The target was the transglycosylase SLT domain-containing protein from an Opitutae bacterium.

Target sequence: MRGVYRIRWVAFAMASALLVSCGSVDRGHRYIPAKKVWTKVKKESAKHGLDAHFVYAICHAESSLDANAETSVARGIMQLTEAAWKDVSKRHYRLAFNWEINVETGTSYLGKLKGMLERANHFSYPRLAASYRWGYSRLRKNGFLVSKLPTPRNKIYQKIFAGNIRPVKPPDN

Starting nanobody, numbered sequentially along the chain: QVQLVESGGGLVQVGGSLRLSCVVSGSIFGLSLVGWYRQAPGKRREMVADIDFRGDTEYAGSVKGRFTISRDNAKKTSYLQMNNVKPEDTGVYYCRLENTADYWGQGTQVTVSS

Folding the sequences together gives this model.
Amino acid sequence: MRGVYRIRWVAFAMASALLVSCGSVDRGHRYIPAKKVWTKVKKESAKHGLDAHFVYAICHAESSLDANAETSVARGIMQLTEAAWKDVSKRHYRLAFNWEINVETGTSYLGKLKGMLERANHFSYPRLAASYRWGYSRLRKNGFLVSKLPTPRNKIYQKIFAGNIRPVKPPDN
Amino acid sequence: QVQLVESGGGLVQVGGSLRLSCVVSGSIFGLSLVGWYRQAPGKRREMVADIDFRGDTEYAGSVKGRFTISRDNAKKTSYLQMNNVKPEDTGVYYCRLENTADYWGQGTQVTVSS
């Protein structure tokens, strides 16, 4: 038996959703101010020994800081899938639209991916981005060579894969 | 424990269709790369298709446009829809689950007859 990952911890905090009873309100986008996101990213990145500029760039690449960003499989500022969420959090996945919890959880997931890459003796920020965008398994299958993975259309990811791990300038303090 | 169980193999006529299933026990399915591989007698095992955790797919050139891989994370199941099958599609088809480790199913035989 090669490996089984188990995460067991039980603590749920009930998050109060702001109730908006406006009838036909369009809830398409909710862009969070860059200064607020940068402040949160610095705090969360420090907990995991991650470059905060890199984490900030991932937030931009995944959602342009839209807390309501959603695909059929991913939610929020860092576009977390339910599987990635549950791998590092016991909170209910509906909280993935809470931008602070999303950034906390997504940065935690990046921290876990960093640890996996370090244990494999293959850590680099381009490889961390590749693990986040394409999955650790697909990167590993390709010998940890980012150049063997599909080129993403997203220009921020393109810059990171080319070695510019800080392609987005954060706002001034 | 992680176990993979393939089903749906069998005899199919040239030009016909067949759907393979791979049911996975265990908690690692949702983040894993899921793949289908095949091995014909006297040949090495080759990749047919894979699908990652975000649903992005890759196909071997010999099956592109004829085969479709999918996954259902709620059911921890991957499907390989095989359309317009050819004699060279004959072989044992294996499901593979990748994360930090590799897991393989026992295989299911597909035989394409004229």
């Amino acid at each position: 038996m090669r490996g089984v990952y188990r995460i067991r911890w039980v603590a749920f905090a009930m998050a109060s959703a702001l109730l908006v009873s406006c009838g036909s309100v369009d809830r398409g986008h909710r862009y969070i101010p860059a200064k607020k996101v940068w402040t949160k990213v610095k705090k969360e990145s420090a907990k995991h020994g991650l470059d905060a500029h890199f984490v900030y760039a991932i937030c931009h690449a995944e959602s342009s800081l839209d807390a309501n960003a959603e695909t059929s499989v991913a939610r929020g500022i860092m576009q977390l899938t339910e599987a990635a969420w549950k791998d590092v959090s016991k909170r209910h996945y509906r909280l993935a639209f809470n931008w602070e919890i999303n950034v906390e959880t997504g940065t935690s997931y990046l921290g876990k991916l960093k640890g996996m890459l370090e244990r494999a003796n293959h850590f680099s920020y381009p490889r961390l981005a590749a693990s986040y965008r394409w999955g650790y398994s697909r990167l590993r299958k390709n010998g940890f060579l980012v150049s063997k993975l599909p080129t993403p259309r997203n220009k921020i990811y393109q810059k990171i894969f080319a070695g510019n791990i800080r392609p987005v300038k954060p706002p001034d303090n | 424990q992680v176990q993979l169980v393939e089903s749906g193999g069998g005899l199919v006529q040239v030009g016909g269709s067949l759907r393979l299933s791979c049911v996975v026990s265990g908690s690692i399915f949702g983040l894993s790369l899921v793949g289908w591989y095949r091995q014909a007698p006297g040949k090495r095992r080759e990749m047919v298709a894979d699908i990652d955790f975000r649903g992005d797919t890759e196909y071997a050139g010999s099956v592109k446009g004829r085969f479709t891989i999918s996954r259902d994370n709620a059911k921890k199941t991957s499907y390989l829809q095989m359309n317009n099958v050819k004699p060279e599609d004959t072989g044992v088809y294996y499901c593979r689950l990748e994360n930090t480790a590799d897991y393989w199913g026992q295989g299911t035989q597909v035989t394409v007859s004229s």

All structures and binding outcomes reported here were computed, not measured.

## Trial 1: F53H, R54E

F53H and R54E altered CDR2 of the starting nanobody, the first reference, which had no reliable pose from which to read contacts. The variant was predicted to bind less strongly. It also lacked a dependable pose, leaving the decline unexplained, and was discarded.

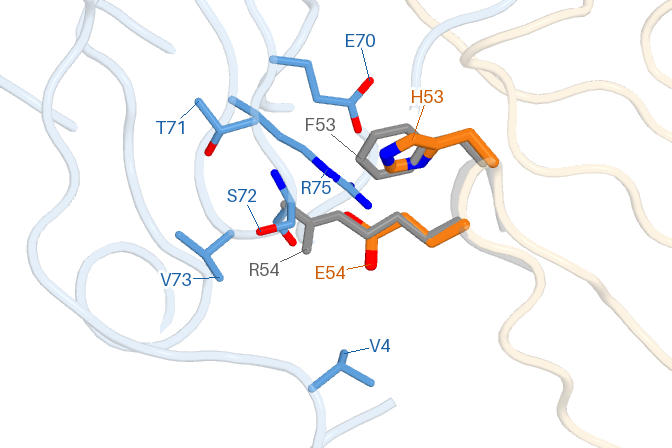
F53H and R54E near target Glu70, Val73 and Arg75, with the old binder superimposed on the new pose (old side chains gray, new orange, target blue). In every panel, a dashed line is a polar contact in that particular model; some don't hold up in repeat predictions, and the text doesn't count them.

## Trial 2: S27A, T100V

S27A in CDR1 and T100V in CDR3 each removed a hydroxyl from a residue with no established contacts. Binding dropped in the model. The pose remained uncertain, and the starting design stayed the reference.

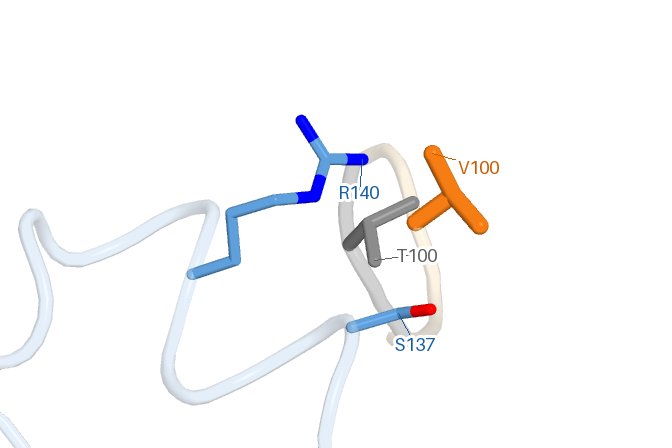
T100V near target Ser137 and Arg140, with the old binder superimposed on the new pose.

## Trial 3: E98Y, N99Y

E98Y and N99Y replaced neighbouring polar CDR3 residues, whose contacts were likewise unknown. The predicted verdict was a greatly improved binder, which became the reference. A clear pose emerged: Tyr98 lay against target Lys141 and Tyr99 against Met116, while their backbones hydrogen-bonded to Ser137 and Arg140, respectively. The added aromatic surface may have anchored the loop, although neither mutation was tested alone.

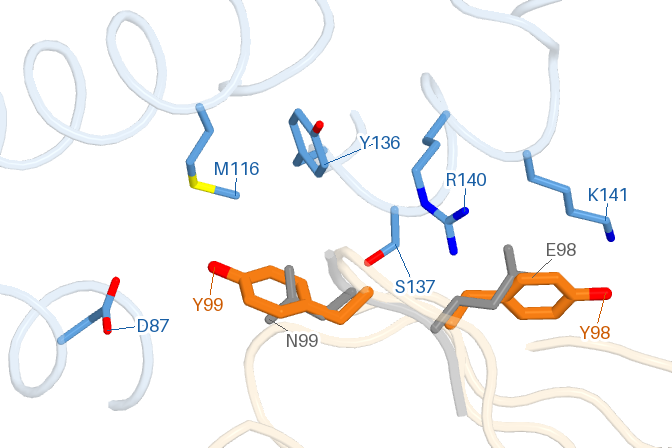
E98Y and N99Y with target Met116, Ser137, Arg140 and Lys141.

## Trial 4: D56W, Y98E

D56W replaced a CDR2 aspartate salt-bridged to target Arg133, and Y98E restored glutamate where tyrosine had touched Lys141. The variant was predicted to roughly match the reference and was not kept. Trp56 packed against Arg133 and Trp134, Glu98 formed a salt bridge with Lys141, and the binder's framework Tyr37 hydrogen-bonded to that lysine. These gains plausibly offset the lost salt bridge. Tyr98 was evidently dispensable for the pose in this background.

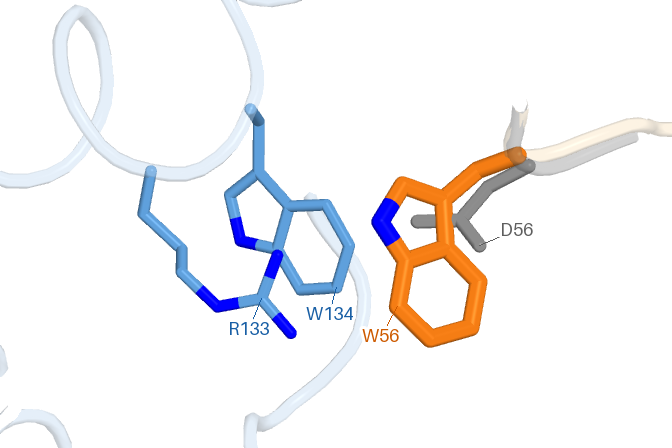
D56W with target Arg133 and Trp134.

## Trial 5: F53L, D56W, Y98E

D56W and Y98E were repeated with F53L, replacing a ring that rested on target Thr81, Arg133, Trp134 and Gly135. The variant was predicted to bind more strongly and became the reference. Trp56 again met Trp134, and Glu98 and Tyr37 engaged Lys141, although binder Arg96 now approached that like charge. Comparison with trial 4 pointed to F53L, but the contacts did not explain the gain: Leu53 only grazed the target, and binder Leu31 lost contact with Ala84 and Tyr109.

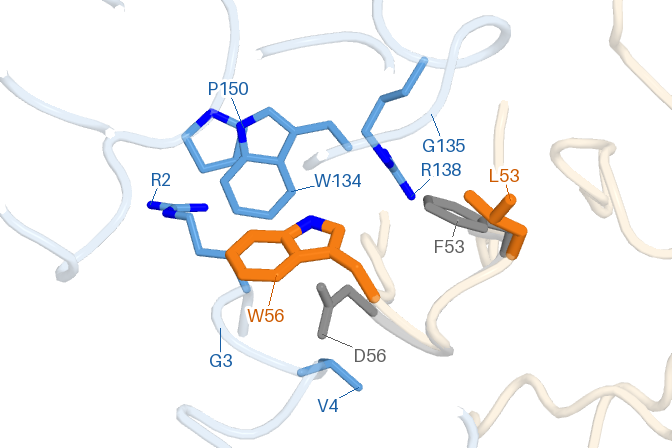
F53L and D56W with target Trp134, Gly135, Arg138 and Pro150.

## Trial 6: W56R, E98D

W56R replaced the ring lying against target Trp134, and E98D shortened the acid paired with Lys141. Modelled binding fell sharply, and the pair was rejected. No reliable pose remained. Arginine may have been repelled by target Arg133 and Arg138, and aspartate may have reached Lys141 less easily.

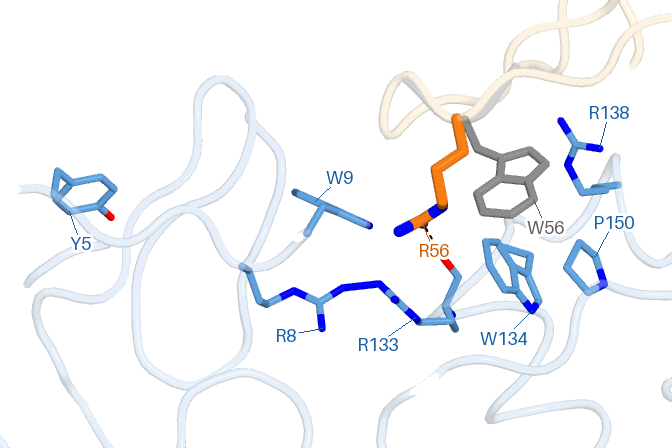
W56R with target Arg133, Trp134 and Arg138.

## Trial 7: D50G, Y99F

D50G removed a CDR2 acid bridging target Arg138 and Lys141, while Y99F took the hydroxyl from the ring on Met116. The prediction was a severely impaired binder, which was discarded. The pose became uncertain. Losing the salt bridges was a plausible cause, but a role for the hydroxyl could not be excluded.

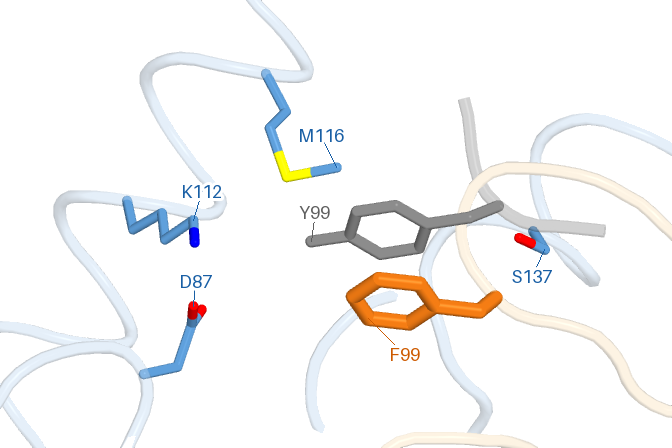
Y99F with target Asp87, Lys112 and Met116.

## Trial 8: G30D, D102L

G30D replaced a CDR1 glycine that brushed target Ala83, and D102L removed the CDR3 salt bridge to Arg140. The reference was predicted to be much the better binder and was retained. The variant had no settled pose. Leucine could not compensate the arginine's charge, and aspartate may have fitted poorly beside Ala83.

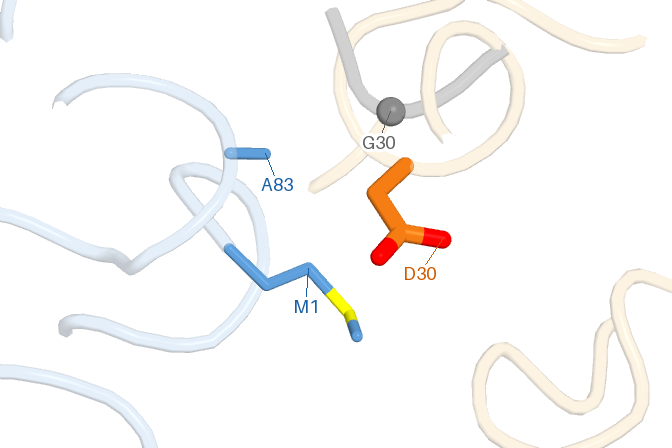
G30D with target Met1 and Ala83.

## Trial 9: L33Q, G55F

L33Q replaced a CDR1 leucine packed against target Arg138 and Lys141; G55F enlarged a CDR2 glycine with no persistent contact. The variant was expected to bind far less strongly and was dropped. Phe55 reached target Val73, but Gln33 made only glancing contacts, and binder Asp52, Trp56 and Glu58 each lost an interaction with Arg138. Either mutation could have loosened the fit around that arginine.

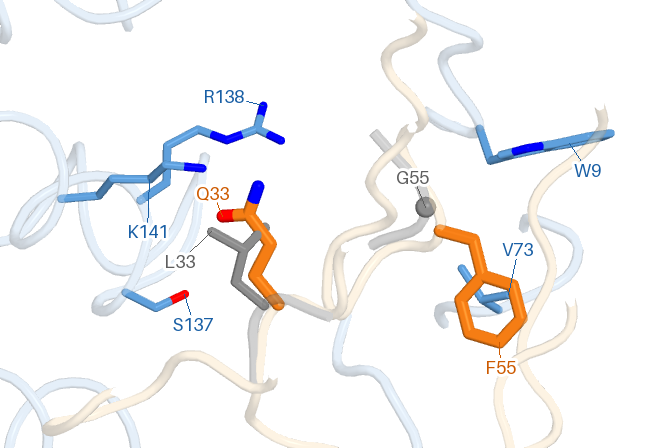
L33Q and G55F with target Val73, Arg138 and Lys141.

## Trial 10: L31F, Y99D

L31F enlarged a CDR1 residue lying against target Ala83 and Asp87, and Y99D exchanged the ring on Met116 for an acid. Binding dropped steeply in the model, so neither was kept. No dependable pose was found. Aspartate would cover methionine poorly, and phenylalanine may have crowded the target helix.

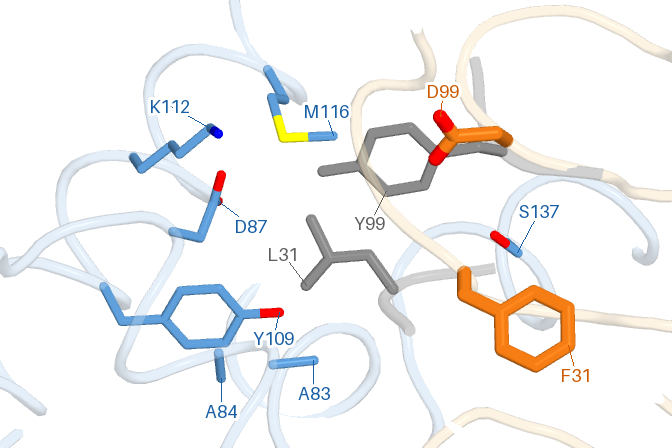
L31F and Y99D superimposed on the reference pose, with target Ala83, Asp87 and Met116.

## Trial 11: L31I, I51L, Y99F

L31I and Y99F altered the same contacts, while I51L changed a CDR2 residue that skimmed target Arg138. The computed verdict was a badly impaired binder, and the reference stood. Despite conservative changes, the pose was lost. Both variants containing Y99F had now fared poorly, suggesting that the hydroxyl mattered, although other mutations always accompanied it.

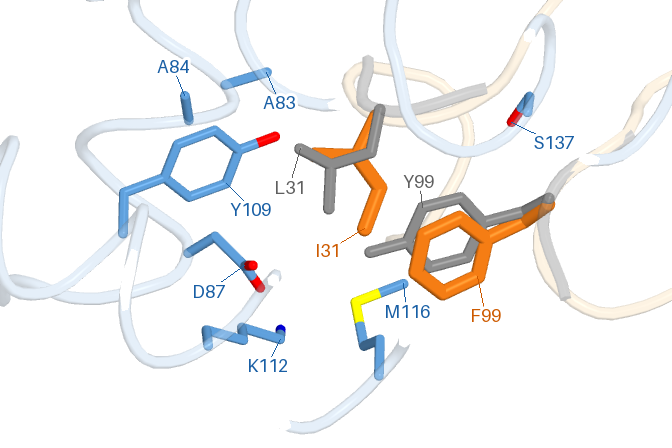
L31I and Y99F superimposed on the reference pose, with target Ala83, Asp87, Lys112 and Met116.

## Trial 12: R54G, A101T

R54G removed an arginine that paired with target Glu62 and hydrogen-bonded to the Tyr132 backbone, despite lying near Arg133. A101T altered a marginal CDR3 contact with Arg140. The reference was expected to bind far better and remained in place. The variant lacked a credible pose, perhaps because the arginine's polar contacts had outweighed any repulsion.

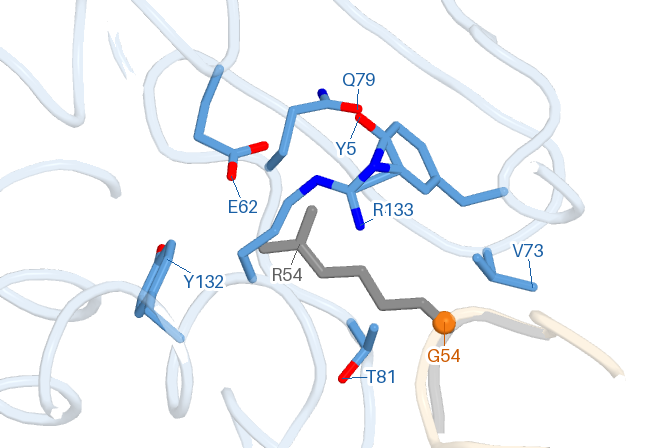
R54G superimposed on the reference pose, with target Glu62, Tyr132 and Arg133.

## Trial 13: I28T, R96K

I28T changed a CDR1 residue without lasting target contact, and R96K replaced the CDR3 arginine close to target Lys141. The variant was predicted to bind more strongly and became the reference. Neither new residue touched the target consistently, but binder Leu31 regained Ala84 and Tyr109. Although still positive, Lys96 no longer sat close to Lys141, which may have eased repulsion; the two mutations' effects were not separated.

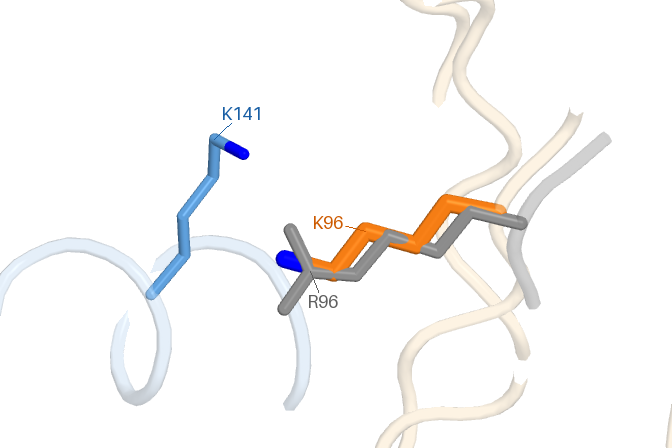
R96K with target Lys141.

## Trial 14: L53Y, W56Y

L53Y replaced the loosely contacting CDR2 leucine, and W56Y the tryptophan on target Met1 and Trp134. Modelled binding rose, and both were carried forward. Tyr53 packed against Thr81, Trp134 and Gly135 and hydrogen-bonded to the Tyr132 backbone, a bond unavailable to phenylalanine or leucine side chains. Tyr56 lay against Trp134 and Pro150, keeping the backbone hydrogen bond to Arg138. Either tyrosine could have supplied the gain.

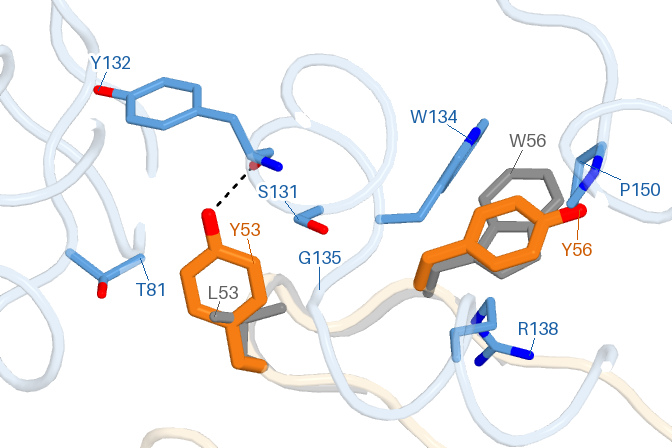
L53Y and W56Y with target Thr81, Tyr132, Trp134 and Pro150.

## Trial 15: D52E, Y56F

D52E lengthened a CDR2 acid salt-bridged to target Arg138, and Y56F removed the hydroxyl from the ring on Trp134 and Pro150. The predicted verdict was an impaired binder, which was not adopted. Glu52 lost the salt bridge, and Phe56 retained only its packing on Trp134. Preserving charge and aromatic character was apparently insufficient without the matching geometry.

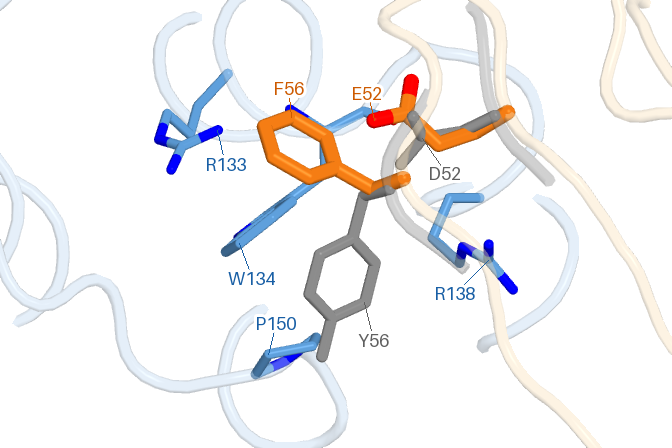
D52E and Y56F with target Trp134, Arg138 and Pro150.

## Trial 16: D52T, Y53F, D102I

D52T and D102I removed the acids paired with target Arg138 and Arg140, and Y53F removed the hydroxyl available to the Tyr132 backbone. The reference was predicted to be far stronger and was kept. No stable pose was identified. Phe53 had supported a pose earlier, so the lost charges were the likelier cause.

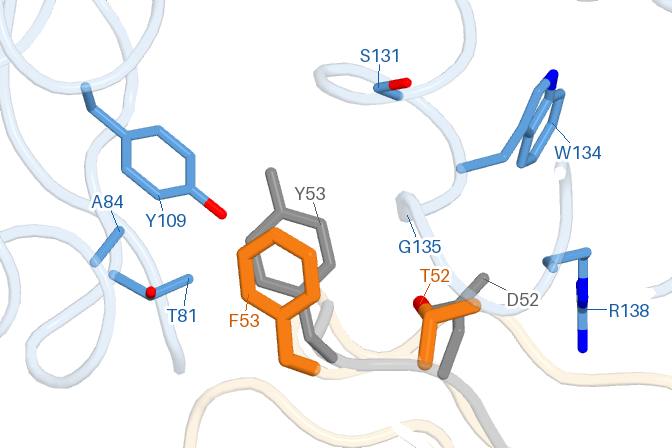
D52T and Y53F with target Thr81, Trp134 and Arg138.

## Trial 17: G30S, Y56D, E58D

G30S altered the glycine brushing target Ala83, Y56D removed the ring on Trp134 and Pro150, and E58D shortened an acid paired with Arg138. The variant was predicted to bind much less strongly and was discarded. Ser30 packed on Ala83 and Asp56 paired with Arg133, but Asp58 hardly reached Arg138, and binder Leu31 lost Ala84. The lost packing and salt bridge presumably outweighed the new contacts.

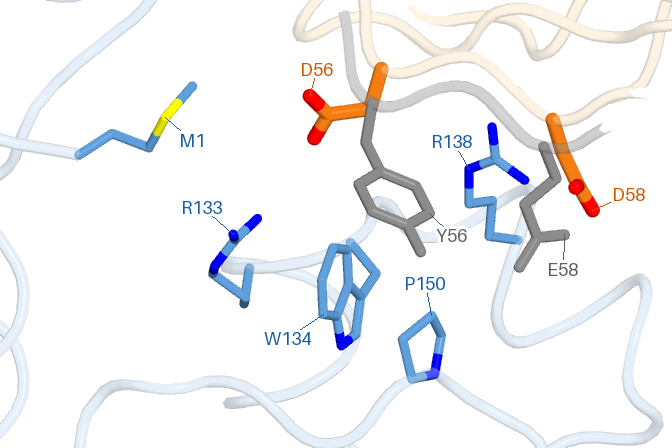
Y56D and E58D with target Arg133, Trp134, Arg138 and Pro150.

## Final design and interface preferences

The best design came from trial 14 and carried I28T, F53Y, D56Y, R96K and N99Y relative to the start. It had a confidently modelled interface and was predicted to bind far better than the starting nanobody.

Final sequence: QVQLVESGGGLVQVGGSLRLSCVVSGSTFGLSLVGWYRQAPGKRREMVADIDYRGYTEYAGSVKGRFTISRDNAKKTSYLQMNNVKPEDTGVYYCKLEYTADYWGQGTQVTVSS

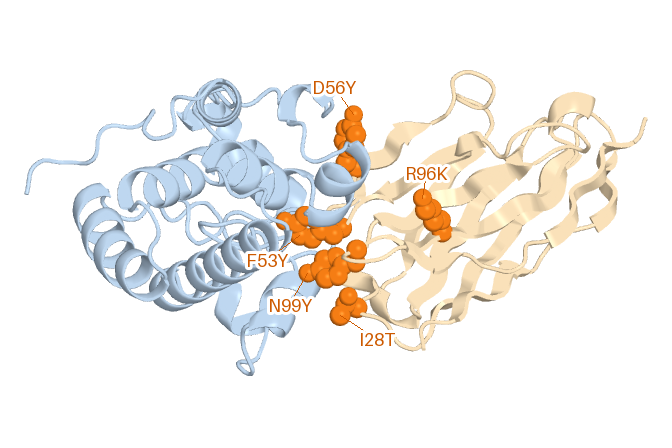
The final complex, with the target pale blue, the binder pale orange and side chains differing from the start as orange spheres.

The predictions favored acids facing the target's basic helix: binder Asp50, Asp52 and Glu58 around Arg138, Asp50 and Glu98 at Lys141, and Asp102 at Arg140. Binder Tyr37 also hydrogen-bonded to Lys141, while Arg54 supplied the opposite charge for target Glu62.

Around these charges, they favored tyrosines at binder positions 53 and 56 against target Trp134, and at 99 against Met116. Binder Leu31 covered target Ala83, Ala84, Asp87 and Tyr109, Leu33 lay along Arg138 and Lys141, and Thr100 touched Tyr136.

The predictions argued against removing these acids, changing their length at positions 52, 58 or 98, placing arginine at 56 or 96 near the target's positive charges, and replacing Leu31, Leu33, Arg54 or Tyr99. Because mutations were always tested in combination, each single-position preference remained an inference.